Mutating a helical minibinder against an HNH domain-containing protein

The target was an HNH domain-containing protein from Magnetospirillum, possibly just one domain of it. Its site comprised a helix near the N-terminus and a later loop running into another helix, a surface that mixed arginines with hydrophobic side chains.

Target sequence: MSEQWRRARCQQLWEEQQGLCFYCGATMAAPISQRLRHRKRPDAATIDHVVPQSQGGAAEWPNEVAACRACNAAKADTAPTANDLERLQALKT

Starting minibinder, 86 residues: QKVETAAEKRRVKRFLKLRYAELKREIKKAMRKFPGNKKLEKYLRQADQILYMIEAEKYASSYLFSMLDKLSDKFDDLVDELEAAA

All structures and outcomes here were computed, so experiments might show different effects on binding.

The binder met the site with helices 1 and 3. Each step mutated the best design so far, called the reference, and was judged against it.

In step 1, R11L+D76N greatly strengthened predicted binding. Arg11, on binder helix 1, had sat near the like charge of target Arg9, whereas leucine packed against target Ala8, Arg9 and Gln12. On helix 3, Asn76 exchanged the aspartate's salt bridges to target Arg35 and Arg37 for a hydrogen bond to Arg35, and binder Glu26 also lost its bridge to Arg35. Replacing repulsion with nonpolar packing was a plausible source of the gain, though neither mutation was tested alone. Both were carried forward.

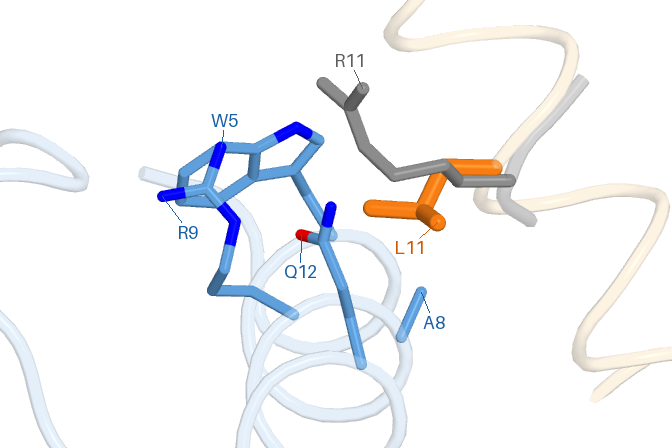
R11L, with the old side chain in gray, the new one in orange, and target Trp5, Ala8, Arg9 and Gln12 in blue. Dashes in these pictures mark polar contacts in a single prediction; the description keeps to bonds found in a majority of the models.

Step 2 gave the L68Y+D69Y variant, expected to bind far more weakly than the reference. On binder helix 3, Leu68 had made no lasting target contact, while Asp69 had paired with target Arg7 and rested against Leu36. Tyrosine could not supply that negative charge, which may have mattered, but the variant could not be placed reliably on the target. It was dropped.

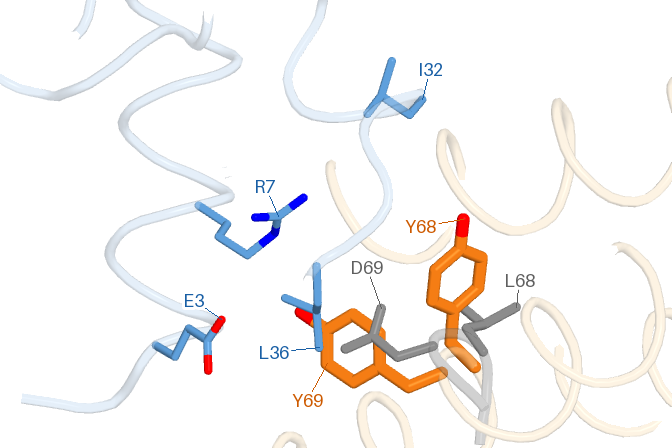
L68Y+D69Y with target Glu3, Arg7, Ile32 and Leu36.

Step 3 assessed V12W+D69Y, and the binder fell far short of the reference in the predictions. Val12, on binder helix 1, had lain against target Trp5. Tryptophan might have crowded that spot, and the charge partner of target Arg7 was again removed. With the new arrangement uncertain, the two effects could not be separated.

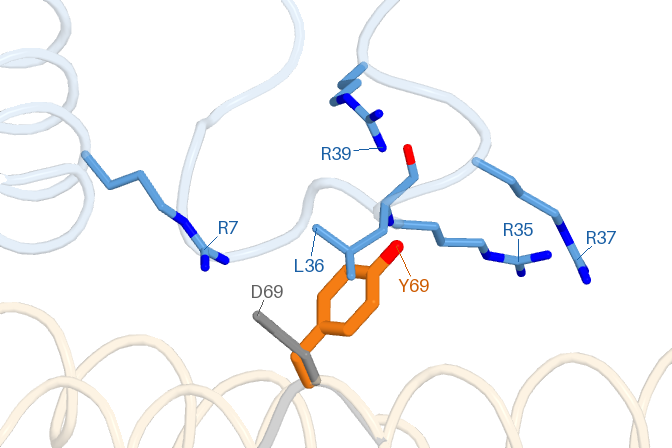
D69Y, overlaid on the reference pose, with target Arg7, Arg35, Leu36 and Arg37.

The binder bearing V12I+F15R, in step 4, was predicted to engage the target much less tightly. Phe15 of binder helix 1 had spanned both parts of the site, touching Arg7, Ala8 and Gln11 on the target's helix and Pro31 and Ile32 on its loop. No dependable structure emerged, but replacing that ring with a positive charge beside target Arg7 looked more disruptive than slightly enlarging binder Val12.

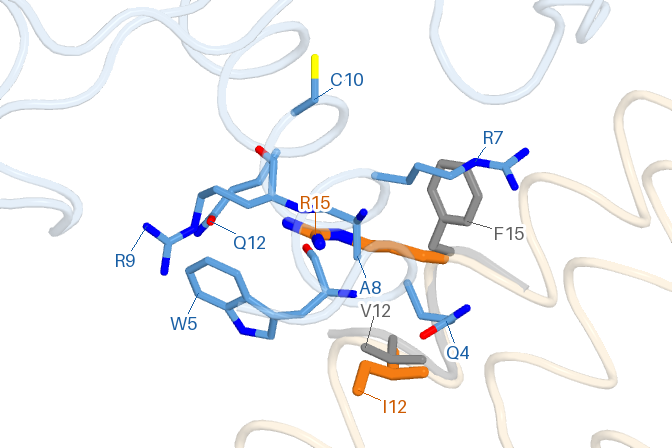
V12I+F15R, overlaid on the reference pose, with target Gln4, Trp5, Arg7 and Ala8.

In step 5, E8I sharply weakened computed binding. Glu8, on binder helix 1, had packed against target Trp5, and in the starting design had hydrogen-bonded to it too. A hydrophobic residue might seem a natural neighbour for tryptophan, but the result suggested that glutamate's polarity or flexible reach mattered here. Where the isoleucine would sit remained unclear.

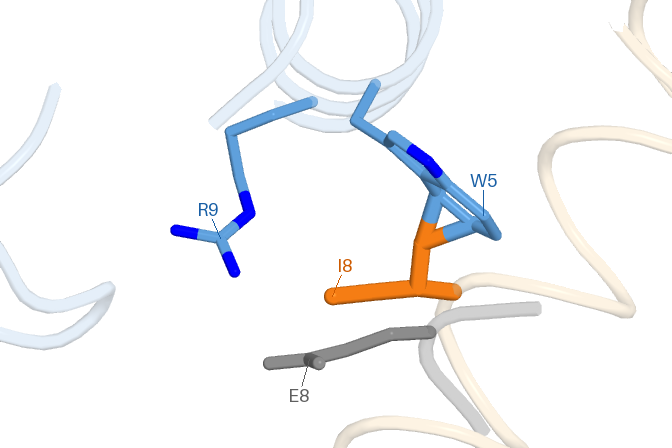
E8I with target Trp5 and Arg9.

The E8M+D77W variant of step 6 was expected to show much weaker binding than the reference. Binder Glu8 had leaned on target Trp5, while Asp77 on helix 3 had only grazed target Arg37. Both mutations removed negative charge facing an arginine-rich site, a possible cause of the loss, although the modelled complex was too uncertain to check this.

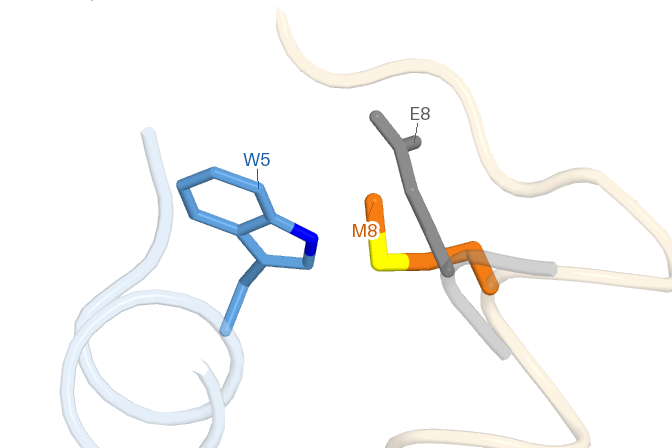
E8M, overlaid on the reference pose, with target Trp5.

Step 7 tested R14Y+F65Y, and the modelled binder badly underperformed the reference. Arg14 on binder helix 1 had formed a salt bridge with target Glu15, and Phe65 on helix 3 had covered target Gln4 and Arg7. The mutations removed the charge from the former and added a hydroxyl to the latter. Either could have contributed, and the new contacts were unresolved.

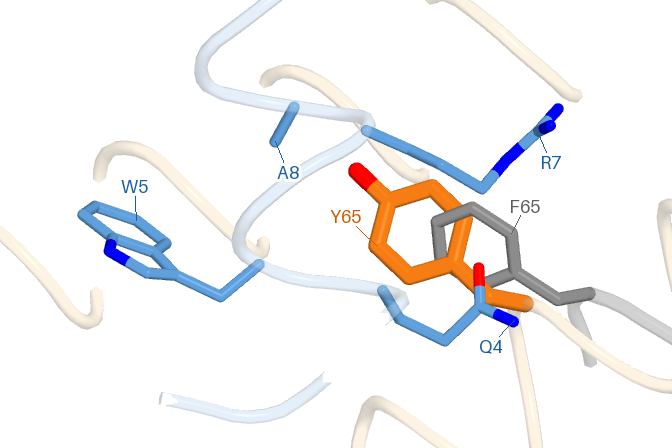
F65Y with target Gln4, Trp5, Arg7 and Ala8.

With R14K+F15L, in step 8, the binder was predicted to hold the target far less tightly. Lysine kept the charge that had paired with target Glu15 but shortened its reach. Leucine kept hydrophobic character but lacked the broad ring that had lain between target Arg7 and Ile32. Conservative as both looked, together they left no well-defined binding mode.

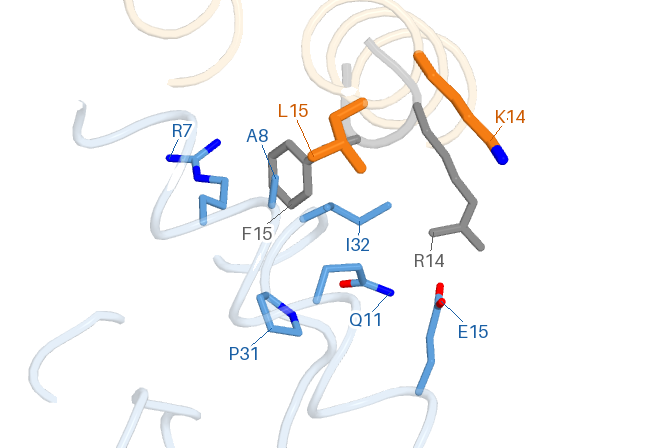
R14K+F15L with target Arg7, Ala8, Gln11, Glu15, Pro31 and Ile32.

In step 9, F15H+F65K greatly weakened predicted binding. Both binder phenylalanines had packed against target Arg7, one from each contacting helix. A smaller polar ring and a positively charged lysine would presumably offer that arginine poorer surroundings, though there was no trustworthy geometry to confirm it.

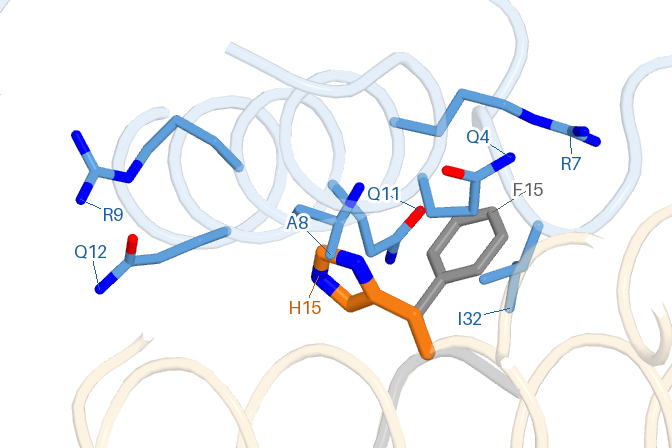
F15H, overlaid on the reference pose, with target Arg7, Ala8, Gln11 and Ile32.

Step 10 produced the E8R variant, expected to bind much more weakly than the reference. Binder Glu8 had contacted target Trp5, and although arginine can stack on tryptophan, no settled complex was obtained. Isoleucine, methionine and arginine all lacked the carboxylate, so the simplest inference was that this position favored an acid, perhaps because the target was so basic nearby.

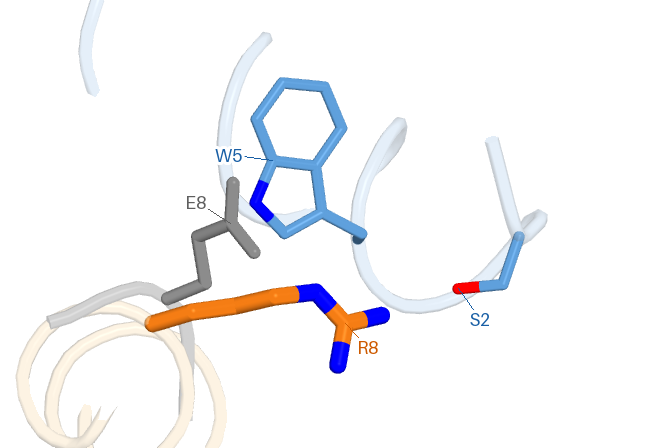
E8R, overlaid on the reference pose, with target Ser2 and Trp5.

Step 11 assessed F15Y+N76T, and the binder was predicted to perform about like the reference. Its Tyr15 retained contact with target Arg7, Ala8, Gln11 and Ile32, though not Pro31. Binder Thr76 still touched target Arg35 but without the hydrogen bond, while binder Glu22 gained one to target Ser33. A six-membered aromatic ring thus seemed to preserve most of the packing at position 15. The reference stayed as it was.

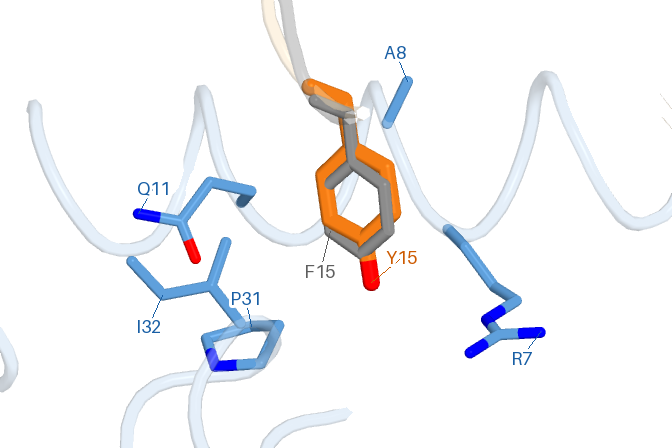
F15Y with target Arg7, Ala8, Gln11, Pro31 and Ile32.

The binder bearing K17L+E26H, in step 12, was computed to engage the target more tightly. Neither of these helix 1 positions made persistent contact with the target before or after, and binder Asp80 lost a salt bridge to target Arg37. The contacts therefore did not explain the gain, and an effect on the binder's own helix was only a possibility. Both mutations entered the reference.

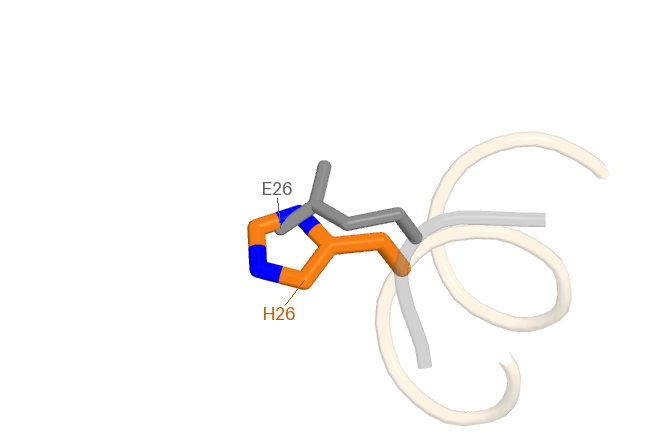
E26H, with no target residue near enough to be drawn.

In step 13, V12I strengthened predicted binding. Isoleucine lay against target Gln4 and Trp5, as valine had, and its extra carbon probably filled the space better. Elsewhere, binder Ser61 came into contact with target Gln4, while binder Leu11 lost touch with Trp5. The mutation was kept. It also pointed to F15R as the likelier cause of the loss in step 4, although the background had since changed.

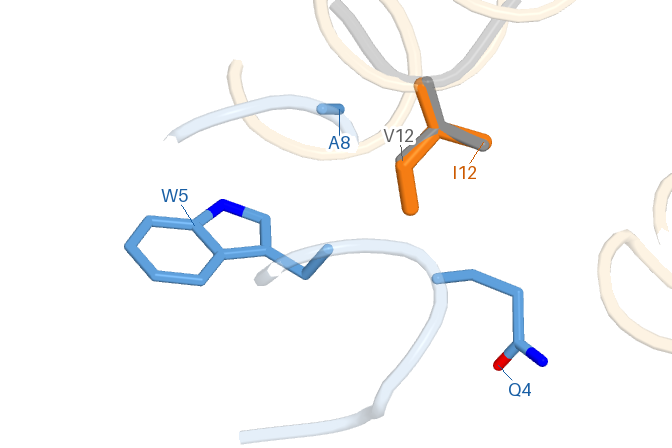
V12I with target Gln4, Trp5 and Ala8.

The R14K+F65W variant of step 14 was expected to bind far more weakly than the new reference. It shortened the side chain that had bridged to target Glu15 and enlarged the ring that had sat on target Gln4 and Arg7. Poorer reach and crowding were both plausible, but the variant's position on the target was too doubtful to choose between them.

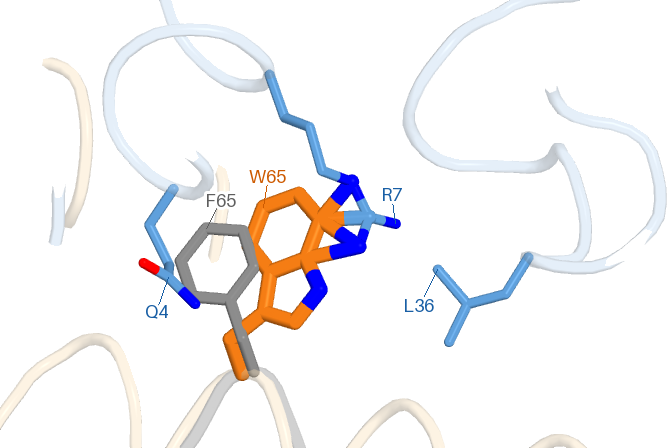
F65W with target Gln4, Arg7 and Leu36.

Step 15 examined F65Y+D80E, and the binder underperformed the reference in the predictions. Its Tyr65 kept the contacts with target Gln4 and Arg7, reached Leu36 and hydrogen-bonded to the backbone of Gln34. Farther along helix 3, Glu80 failed to keep the aspartate's salt bridges to target Arg35 and Arg37, which were present in this reference.

Other contacts shifted too. Binder Asp69 traded its bridge to target Arg7 for a hydrogen bond to the Leu36 backbone, binder Asp73 picked up target Arg35 and Arg37, and binder Leu11 left target Arg9. The lost charge pairs may have outweighed the gains, even with binder Arg19 no longer close to target Arg7. Neither mutation was retained.

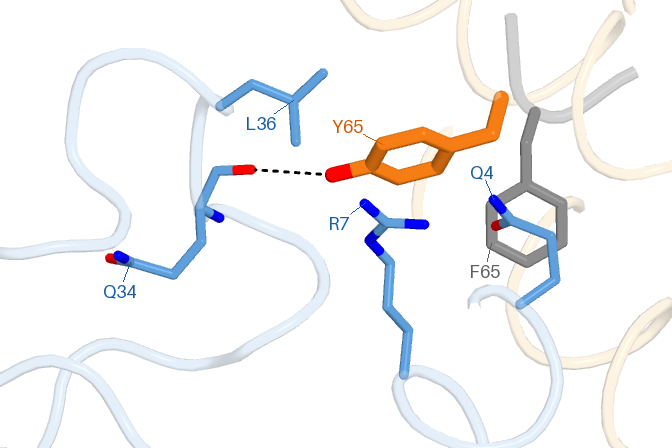
F65Y with target Gln4, Arg7, Gln34 and Leu36.

Carrying R19M, in step 16, the binder was predicted to engage the target less tightly. Arg19 on binder helix 1 had packed against target Ile32 and hydrogen-bonded to its backbone, despite lying near target Arg7. Methionine kept the packing and removed the like charge but could not make the hydrogen bond. That bond was apparently worth more than the repulsion cost.

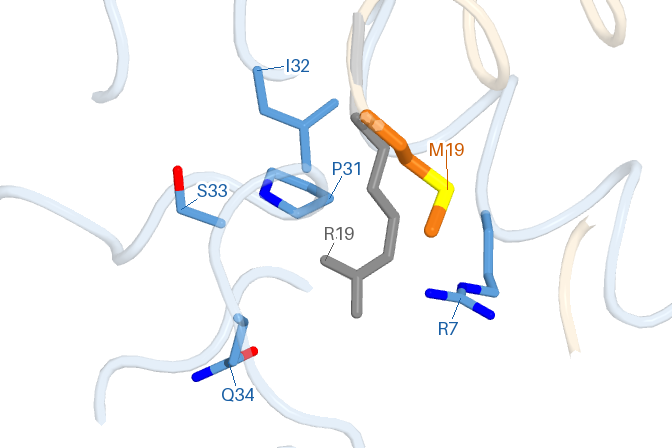
R19M with target Arg7, Pro31, Ile32, Ser33 and Gln34.

In step 17, E22K+S62N severely weakened modelled binding. Glu22 on binder helix 1 had rested against target Ser33, and Ser62 on helix 3 had only brushed target Gln4. Reversing a charge beside the loop carrying target Arg35 may have been unfavorable, but with no reliable placement and two simultaneous mutations, the cause stayed open.

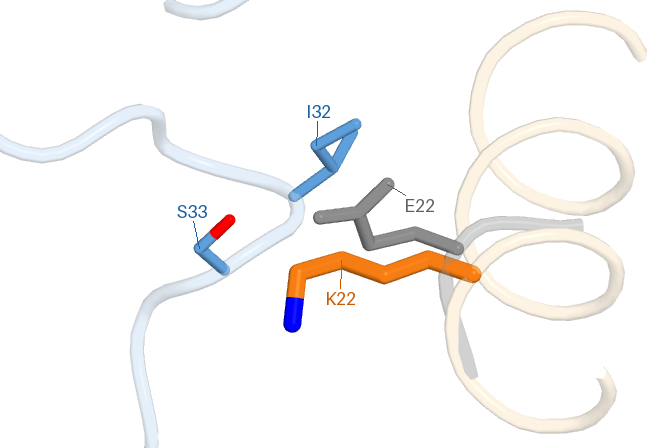
E22K with target Ile32 and Ser33.

The F15I variant of step 18 was expected to show far weaker binding than the reference. Binder Phe15 had stretched from target Arg7, Ala8 and Gln11 across to Pro31 and Ile32, whereas the isoleucine's contacts could not be established. This single mutation suggested that hydrophobicity was not enough, and that the position needed the size and flat face shared by phenylalanine and tyrosine.

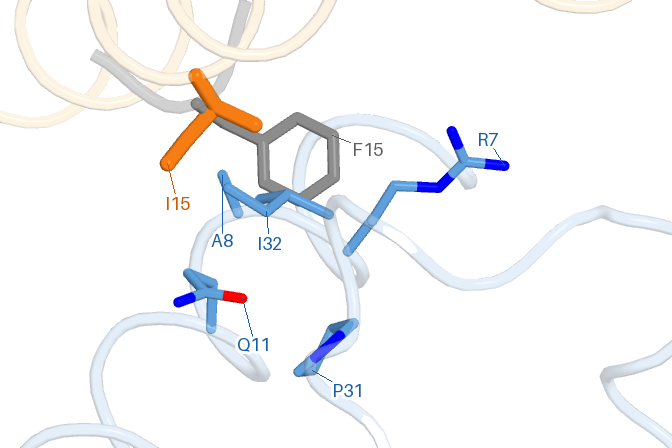
F15I with target Arg7, Ala8, Gln11, Pro31 and Ile32.

Step 19 assessed R14K, and the binder was predicted to fall far below the reference. Its Lys14 still formed the salt bridge with target Glu15, so the local contact did not account for the drop. Farther away, binder Glu22 left target Ser33, and binder Asp77 lost its bridges to target Arg35 and Arg37. Arginine's longer reach and broad guanidinium group may have helped seat the whole binder. R14K might therefore have sufficed for the losses in steps 8 and 14.

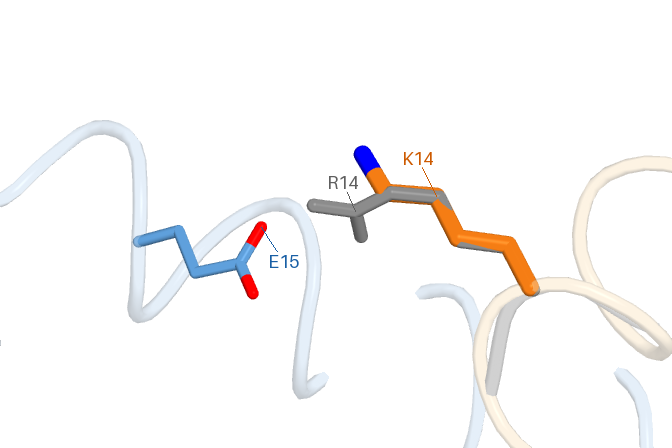
R14K with target Glu15.

The best design overall came from step 13 and carried R11L+V12I+K17L+E26H+D76N. Its predicted binding was far better than that of the starting design, and its interface was modelled with confidence.

Final sequence: QKVETAAEKRLIKRFLLLRYAELKRHIKKAMRKFPGNKKLEKYLRQADQILYMIEAEKYASSYLFSMLDKLSDKFNDLVDELEAAA

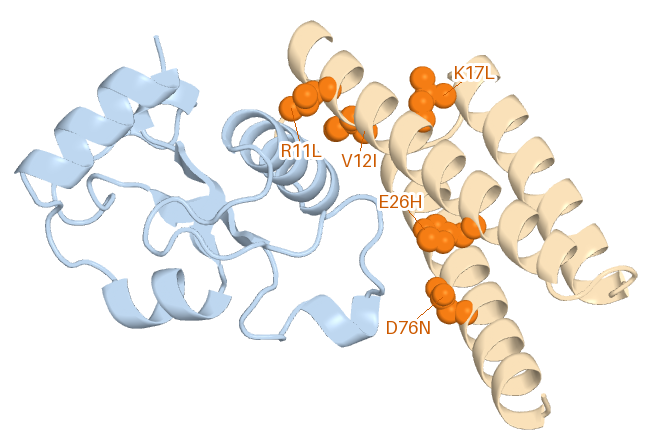
The whole final complex, with the target in pale blue, the binder in pale orange and the side chains that differ from the start as orange spheres.

Against this target, the predictions favored a hydrophobic patch on binder helix 1. At its centre was phenylalanine at position 15, spanning the target's helix and loop, with tyrosine apparently tolerated. Around it lay Leu11 against target Ala8, Arg9 and Gln12, Ile12 against target Gln4 and Trp5, and the unvaried Leu18 against target Ile32. Particular charged residues framed the patch: binder Glu8 beside target Trp5, binder Arg14 paired with target Glu15, and binder Arg19 bonded to the loop backbone.

On binder helix 3, the favored design kept Phe65 against target Gln4 and Arg7 and offered aspartates to the target's arginines, with Asp69 facing Arg7 and Asp77 and Asp80 facing Arg35 and Arg37. Position 76 could be neutral. The clearest things to avoid were isoleucine or arginine at binder position 8, lysine at 14, isoleucine at 15 and methionine at 19. Paired mutations also argued, less directly, against smaller or charged residues at 15, replacing Phe65, and giving up the acids at 22, 69 and 77 or lengthening the one at 80.